The target is the beta subunit of a bacterial C-deglycosylation enzyme.

Target sequence: MLPDQIIEPDTLRTDDGRVSVSIRIPWYRALPLSSVSQVGLDIDGHQVPNESIVWRTAHGERYALDELPPRHDKWWFVLDSAVLEGDLPPLAEADEHEVHVVIGLYIPYVPAADGAPLVLEQDRKTMKLEAAA

Starting nanobody, numbered sequentially like the target: QVQLVESGGGLVQPGGSLRLSCAASGFTSSFDLMYWVRQAPGKGPEWIATIGQNGGTFYADSTKGRFTISRDNAKNTLYLQMTSLKPEDTALYYCARQEIDFEEYKESYYRGPGTQVTVSS

Backbone model:
């Protein structure tokens, strides 16, 4: 996995008090949505409340983060974008904003440093906030 | 000061049950993942179960179906319910926590001192 492989550039949007950004899987294979164990979204140093985050699949399906665990039947493919949408946090007065995403994946065949089969990946990009079309 | 303190270990007969608890204190981040690791004498650490931030649970094959991980966020406590215990489950059981510090772009790992579980007739 190369650095800067999660956040899709130029996808930071706002609509009616919500913010969204598109993300790609930080793994070389598709994984079921039940593998997503941790999600963080931060804009300009302010965390988007985790309970406000909706995961939207490439096919338009929408899940709260706590609805992902049973989704063994839905897959996040390498070429598909997912969208994280959540409550718009306070923003810096600037043309561009810093977006920080954290994704934790359960991958049972990968040894982790402390013995847990978890992969934690982060990405950070600066981009303009645009209104949804 | 952050702290993890396990409790609920003890001596139990084969086929018995125990519930382990882990009290977490001093942690300020809600972006965390908590898990149990055990270490038997003379062996390396063995991951047992994880509960993710979103409530998803994951289990090692050796304990799947017999152990249940859960958490109570209001009490800041992690649990491991163990049933159908076997002598092979004898180990020191550790509570562990992985956090993300968004400001420092940094992971932190914490582990408690452990609680002993002994399964013997």
């Amino acid at each position: 996995m190369l650095p800067d492989q999660i956040i899709e550039p130029d996808t930071l949007r706002t609509d009616d008090g919500r913010v969204s950004v598109s993300i790609r899987i930080p793994w070389y294979r598709a994984l079921p949505l039940s593998s997503v164990s941790q999600v963080g979204l931060d804009i300009d140093g302010h965390q988007v409340p985790n309970e406000s985050i909706v995961w939207r699949t490439a096919h338009g399906e929408r899940y709260a983060l706590d609805e992902l665990p049973p989704r063994h039947d839905k897959w996040w493919f390498v070429l598909d974008s997912a969208v994280l949408e959540g409550d718009l946090p306070p923003l810096a007065e600037a043309d561009e904003h810093e977006v920080h995403v954290v994704i934790g994946l359960y991958i049972p065949y990968v040894p982790a440093a402390d013995g847990a089969p978890l992969v934690l990946e982060q990405d950070r990009k600066t981009m303009k906030l645009e209104a949804a079309a | 000061q952050v702290q993890l303190v396990e409790s609920g270990g003890g001596l139990v007969q084969p086929g018995g049950s125990l519930r382990l608890s882990c009290a977490a204190s001093g942690f300020t981040s809600s972006f965390d993942l908590m898990y149990w690791v055990r270490q038997a004498p003379g062996k390396g650490p063995e991951w047992i179960a994880t509960i993710g931030q979103n409530g998803g649970t994951f289990y090692a094959d050796s304990t799947k179906g017999r152990f249940t991980i859960s958490r109570d966020n209001a009490k800041n406590t992690l649990y491991l319910q163990m049933t159908s215990l076997k002598p092979e489950d004898t180990a020191l059981y550790y509570c562990a926590r992985q956090e993300i510090d968004f400001e420092e772009y940094k992971e932190s790992y914490y582990r408690g001192p452990g609680t002993q579980v002994t399964v013997s007739s």

Every structure and binding outcome here comes from computational prediction, not measurement.

What does F58I do to the nanobody's binding? It impairs predicted binding. In CDR2, Phe58 rests against the target's Ser37 and Tyr106, whereas the isoleucine variant finds no reliable binding position. A branched side chain may fit that surface less well than a flat ring.

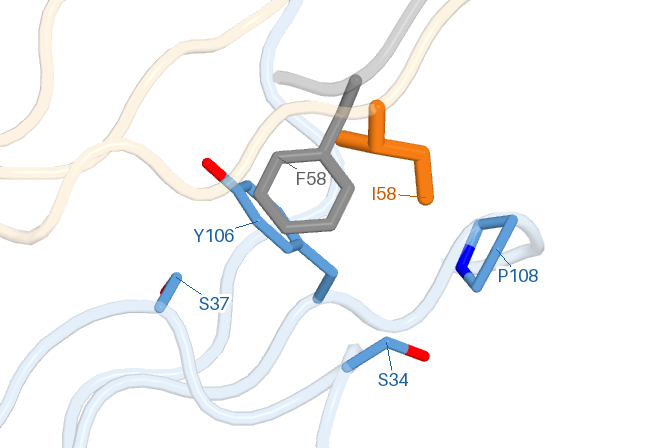
F58I beside target Ser37 and Tyr106, with the old side chain gray, the new one orange and target residues blue. These views use one predicted model apiece and draw its polar contacts as dashes; only those that persist from model to model count as bonds in the text.

Good or bad for binding: L33I/F58V? Bad, by prediction. Leu33 in CDR1 normally lies against target Gln38 and Leu118. Replacing it along with Phe58 leaves the docking uncertain, and either substitution could be responsible.

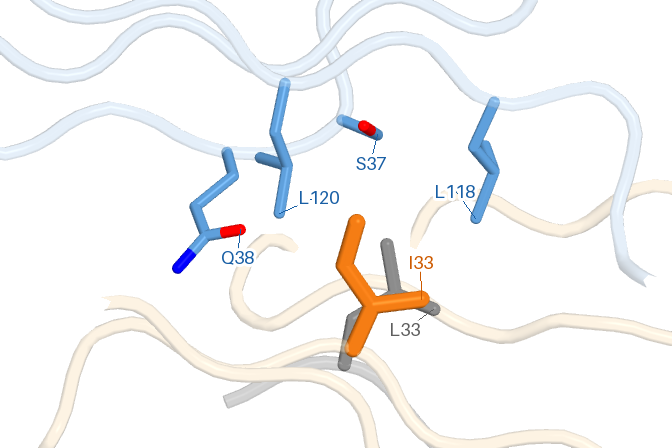
L33I near target Gln38, Leu118 and Leu120.

Does binding survive D32Q/I100S intact? No, it is predicted to weaken. The binder's Asp32 only grazes target Gln38, but Ile100 in CDR3 covers target Val102 and Leu120. Serine probably gives up that hydrophobic contact, though no dependable complex emerges to confirm it.

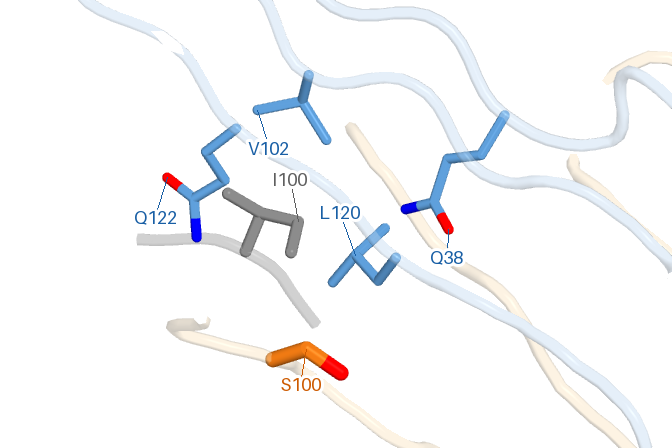
I100S overlaid on the earlier design's pose, near target Val102 and Leu120.

Is the interaction likely to be reinforced by L33I/G52F/F58Y? No, it is predicted to be undermined, and the modelled placement is doubtful. Gly52 in CDR2 just brushes target Ser37, so phenylalanine might crowd that spot, but its effect cannot be separated from the other two.

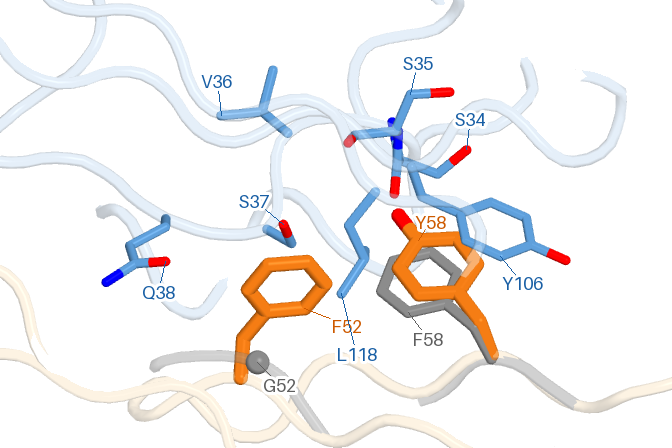
F58Y and G52F overlaid on the earlier design's pose, around target Ser37 and Tyr106.

What does Q53N do to the strength of the complex? It strengthens the predicted complex. Like Gln53, Asn53 in CDR2 pairs backbone to backbone with target Ser37 and leans on Gln38. It adds a hydrogen bond to the backbone of target Val39, while binder Leu33 gains a backbone hydrogen bond to Gln38. The shorter amide seems better placed to meet this strand. This becomes the working design.

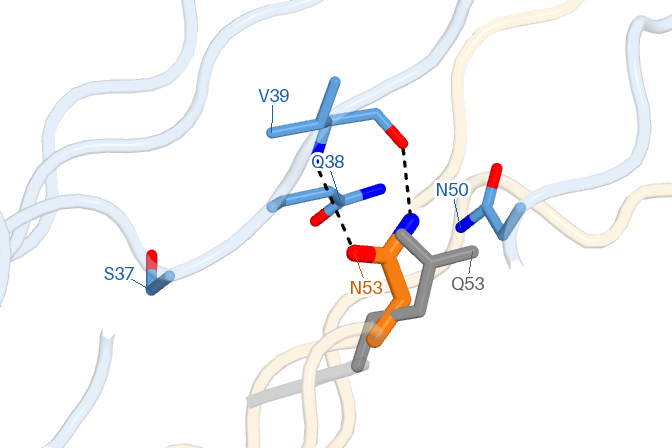
Q53N alongside target Ser37, Gln38 and Val39.

Is the N53K variant an upgrade or a downgrade? A large predicted downgrade, with no convincing bound arrangement. Long, charged lysine probably cannot reproduce the compact amide's bond to target Val39.

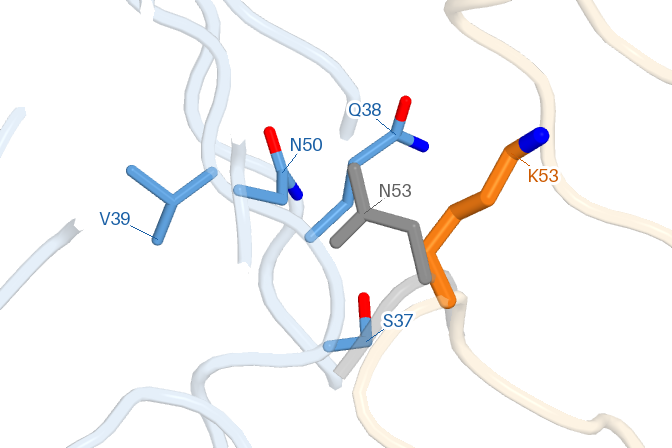
N53K with target Ser37, Gln38, Val39 and Asn50.

How does N54S affect binding? It sharply impairs predicted binding. Asn54 in CDR2 hydrogen-bonds to the backbone of target Val36 and touches Ser37 and Leu65. The variant has no trustworthy fit, perhaps because serine is too small to span those contacts.

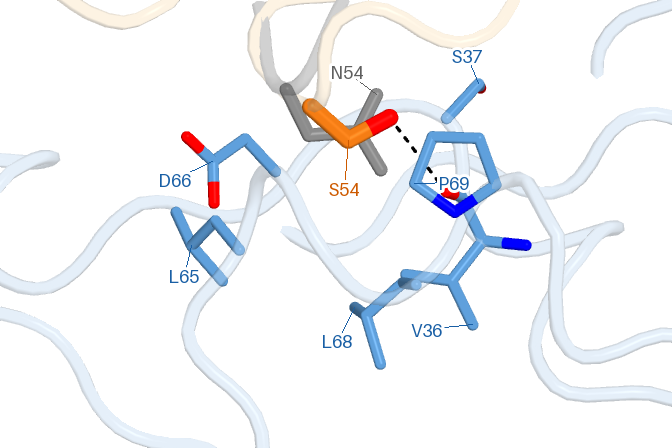
N54S near target Val36, Ser37 and Leu65.

Is L33I/F58L good or bad for binding? Very bad, the prediction says. Binder Leu33 and Phe58 meet target Gln38, Leu118, Ser37 and Tyr106, and without them the complex is poorly defined. Both replacements are hydrophobic, which suggests that shape matters too.

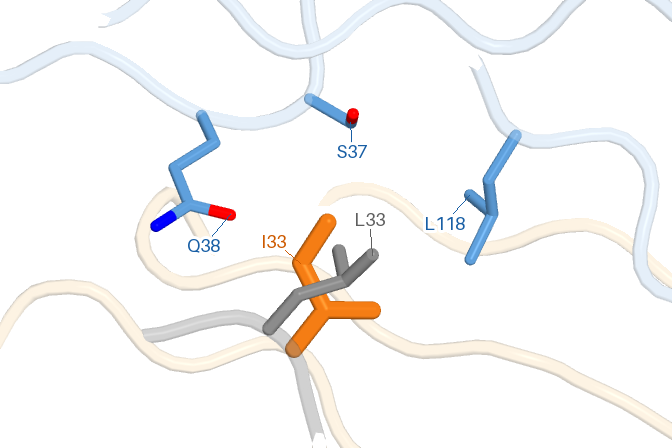
L33I facing target Ser37, Gln38 and Leu118.

Does binding come through L33K intact? No, it is expected to weaken greatly, and the nanobody cannot be placed with confidence. Lysine puts a charge where leucine lay against target Leu118, and burying an unpaired charge is probably costly.

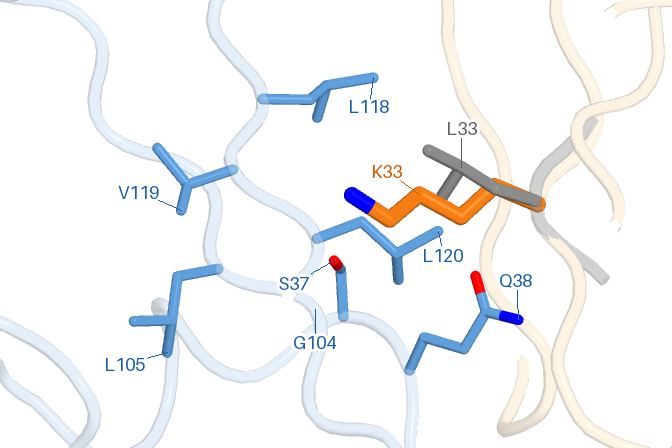
L33K overlaid on the earlier design's pose, among target Gln38, Leu118 and Leu120.

Is S30G/F58L likely to reinforce the interaction? No, it is predicted to undermine it badly. Glycine removes the CDR1 hydroxyl that bonds to target Gln47, and leucine removes the ring beside target Tyr106. The resulting structure is too uncertain to tell which loss matters more.

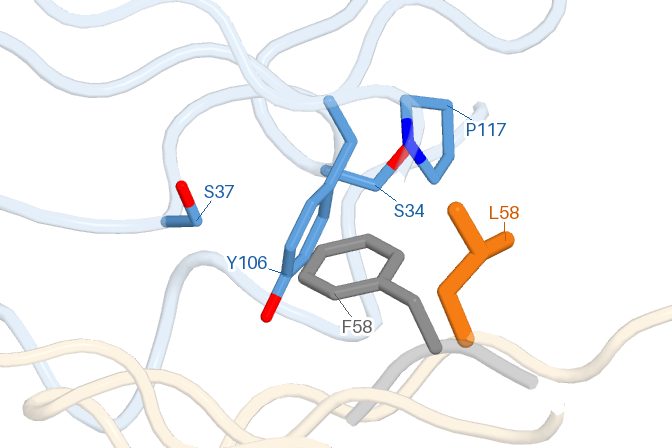
F58L beside target Ser37, Tyr106 and Pro117.

What does F31L/F58N do to the complex's strength? Nothing notable in the prediction. In CDR1, Leu31 retains Phe31's contact with target Gly40 but loses those with Gln38 and Gln47, while binder Asn58 keeps target Tyr106 and lets go of Ser37. Binder Leu33 also loses its bond to Gln38. New packing, from binder Pro45 to target Asp114 and binder Asn54 to target Pro69, may compensate. A ring at 58 is therefore not always needed, though the contacts don't fully explain why this pair is tolerated. Neither substitution is kept.

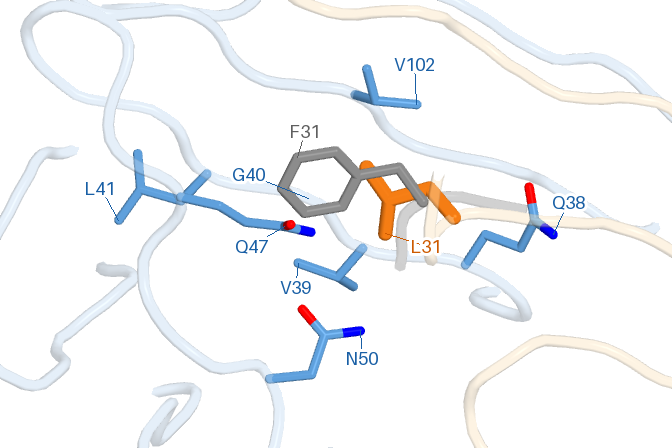
F31L near target Gln38, Gly40 and Gln47.

Upgrade or downgrade: F31N/N53Y? A steep predicted downgrade, leaving the bound position unresolved. The binder gives up both the Phe31 ring against target Gly40 and Gln47 and the Asn53 amide that bonds to target Val39. Tyrosine may be too bulky beside that strand, but either substitution could be to blame.

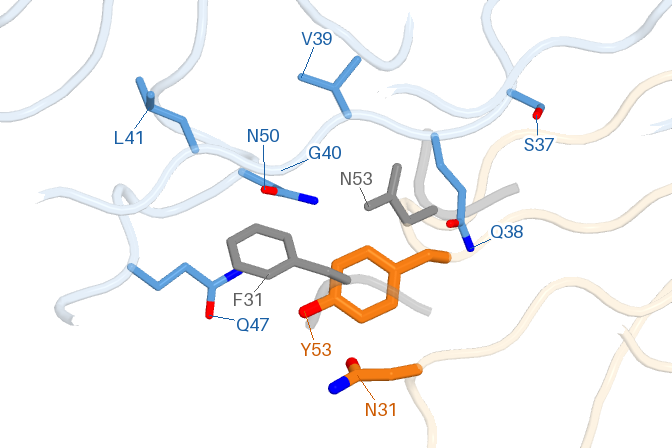
N53Y and F31N around target Gln38, Val39, Gly40 and Gln47.

What effect does Y105S have on binding? It leaves predicted binding about the same. Tyr105 in CDR3 lies across target His100, Gln122 and Arg124, and serine trades that packing for a hydrogen bond to Arg124. Elsewhere, target Asp114 gains a contact with binder Val37 and a salt bridge with binder Arg111, possibly offsetting the loss. The working design keeps tyrosine.

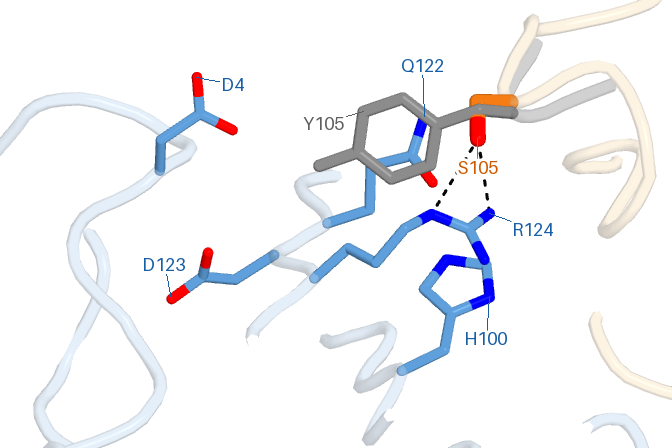
Y105S beside target His100, Gln122 and Arg124.

Good or bad for binding: S29T/N53T/Y105W? Bad, as modelled. Binder position 29 has no lasting target contact either way. Binder Thr53 keeps target Ser37 and Gln38 but lacks the bond to Val39, and binder Leu33 loses its bond to Gln38, undoing both gains from Q53N. That may explain the decline, although tryptophan at 105 also exchanges target His100 for Asp123.

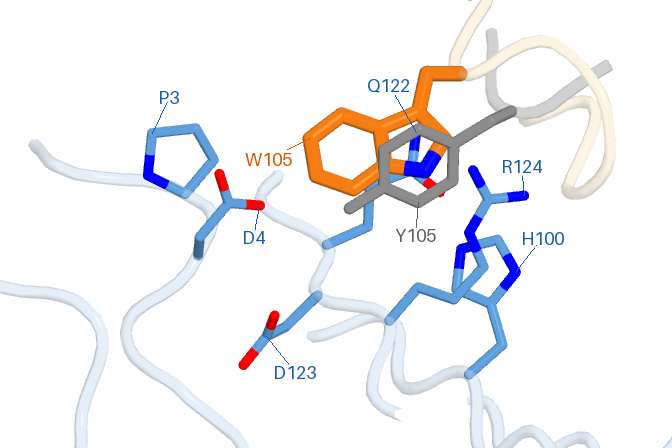
Y105W near target His100, Gln122, Asp123 and Arg124.

Does binding survive D32G/N54T intact? Yes, and it is predicted to improve greatly. Where binder Asp32 hardly reached target Gln38, Gly32 bonds to it through its backbone. Binder Thr54 trades the bond to target Val36 for backbone and side-chain bonds to the Ser37 backbone, keeps the packing on Ser37 and Leu65, and reaches Pro69. Its methyl group may supply bulk that serine lacked.

Binder Asn53 also gains a backbone bond to target Gln38, and binder Val37 and Tyr109 meet target Asp114 and Ala113, respectively. Meanwhile, binder Leu33 loses its Gln38 bond and binder Trp47 leaves target Tyr106. Neither substitution can take sole credit, and both enter the working design.

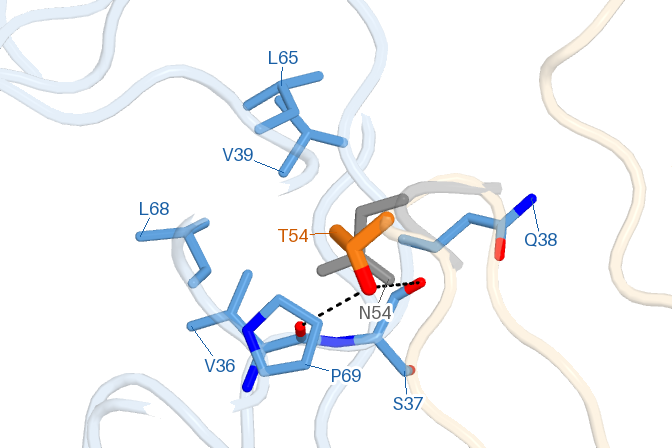
N54T among target Val36, Ser37, Leu65 and Pro69.

Is the interaction likely to be reinforced by G32T/Y35H/F102W? Yes, it is predicted to be reinforced. In CDR1, Thr32 only skims target Gln38, losing glycine's bond, and His35 rests on target Leu118, whereas tyrosine bonded to and leaned on target Asp114. In CDR3, Phe102 touched target Asp42, His100 and Val102 and made a backbone bond to Arg124, yet tryptophan holds no consistent contact.

Elsewhere, binder Leu33 reaches target Ser37. Target Asp114 loses a salt bridge to binder Arg111 but gains packing from framework Pro45 and a hydrogen bond from framework Tyr94. The smaller histidine may let that target loop settle against the framework, though such mixed changes do not clearly explain the gain. All three substitutions are kept.

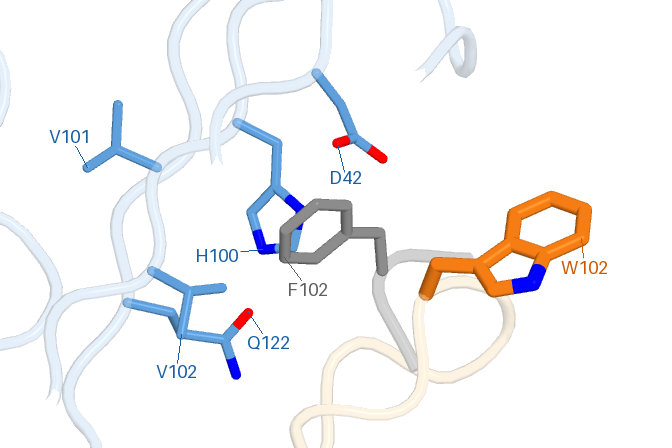
F102W with target Asp42, His100 and Val102.

The best design overall carries D32T/Y35H/Q53N/N54T/F102W. Its interface is modelled with confidence, and it is predicted to bind far better than the start.

Final sequence: QVQLVESGGGLVQPGGSLRLSCAASGFTSSFTLMHWVRQAPGKGPEWIATIGNTGGTFYADSTKGRFTISRDNAKNTLYLQMTSLKPEDTALYYCARQEIDWEEYKESYYRGPGTQVTVSS

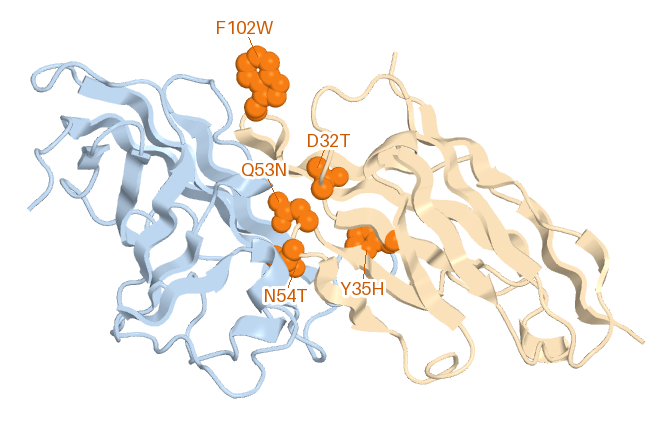
The final complex, with the target pale blue, the binder pale orange and the side chains that differ from the start as orange spheres.

The predictions favor a binder that hydrogen-bonds along the target's Val36 to Val39 stretch. That calls for compact polar side chains in CDR2: asparagine at 53 and, in the best variants, threonine at 54, which also touches target Leu65 and Pro69. They also favor well-fitted hydrophobic cover, with binder Leu33 on target Leu118 and Leu120, binder Phe58 on target Ser37 and Tyr106, and binder Ile100 on target Val102 and Leu120. The target's Ala113 to Pro117 loop is held by aromatic residues, with binder Trp47 packing against it and binder Tyr94 and Tyr109 bonding to Asp114.

Binder positions 32, 102 and 105 appear more forgiving. The clearest things to avoid are lysine at 33 or 53, serine at 54 and isoleucine at 58. Isoleucine at 33, valine or leucine at 58, threonine or tyrosine at 53, and serine at 100 also accompany weaker predicted binding, though each is seen only alongside other substitutions.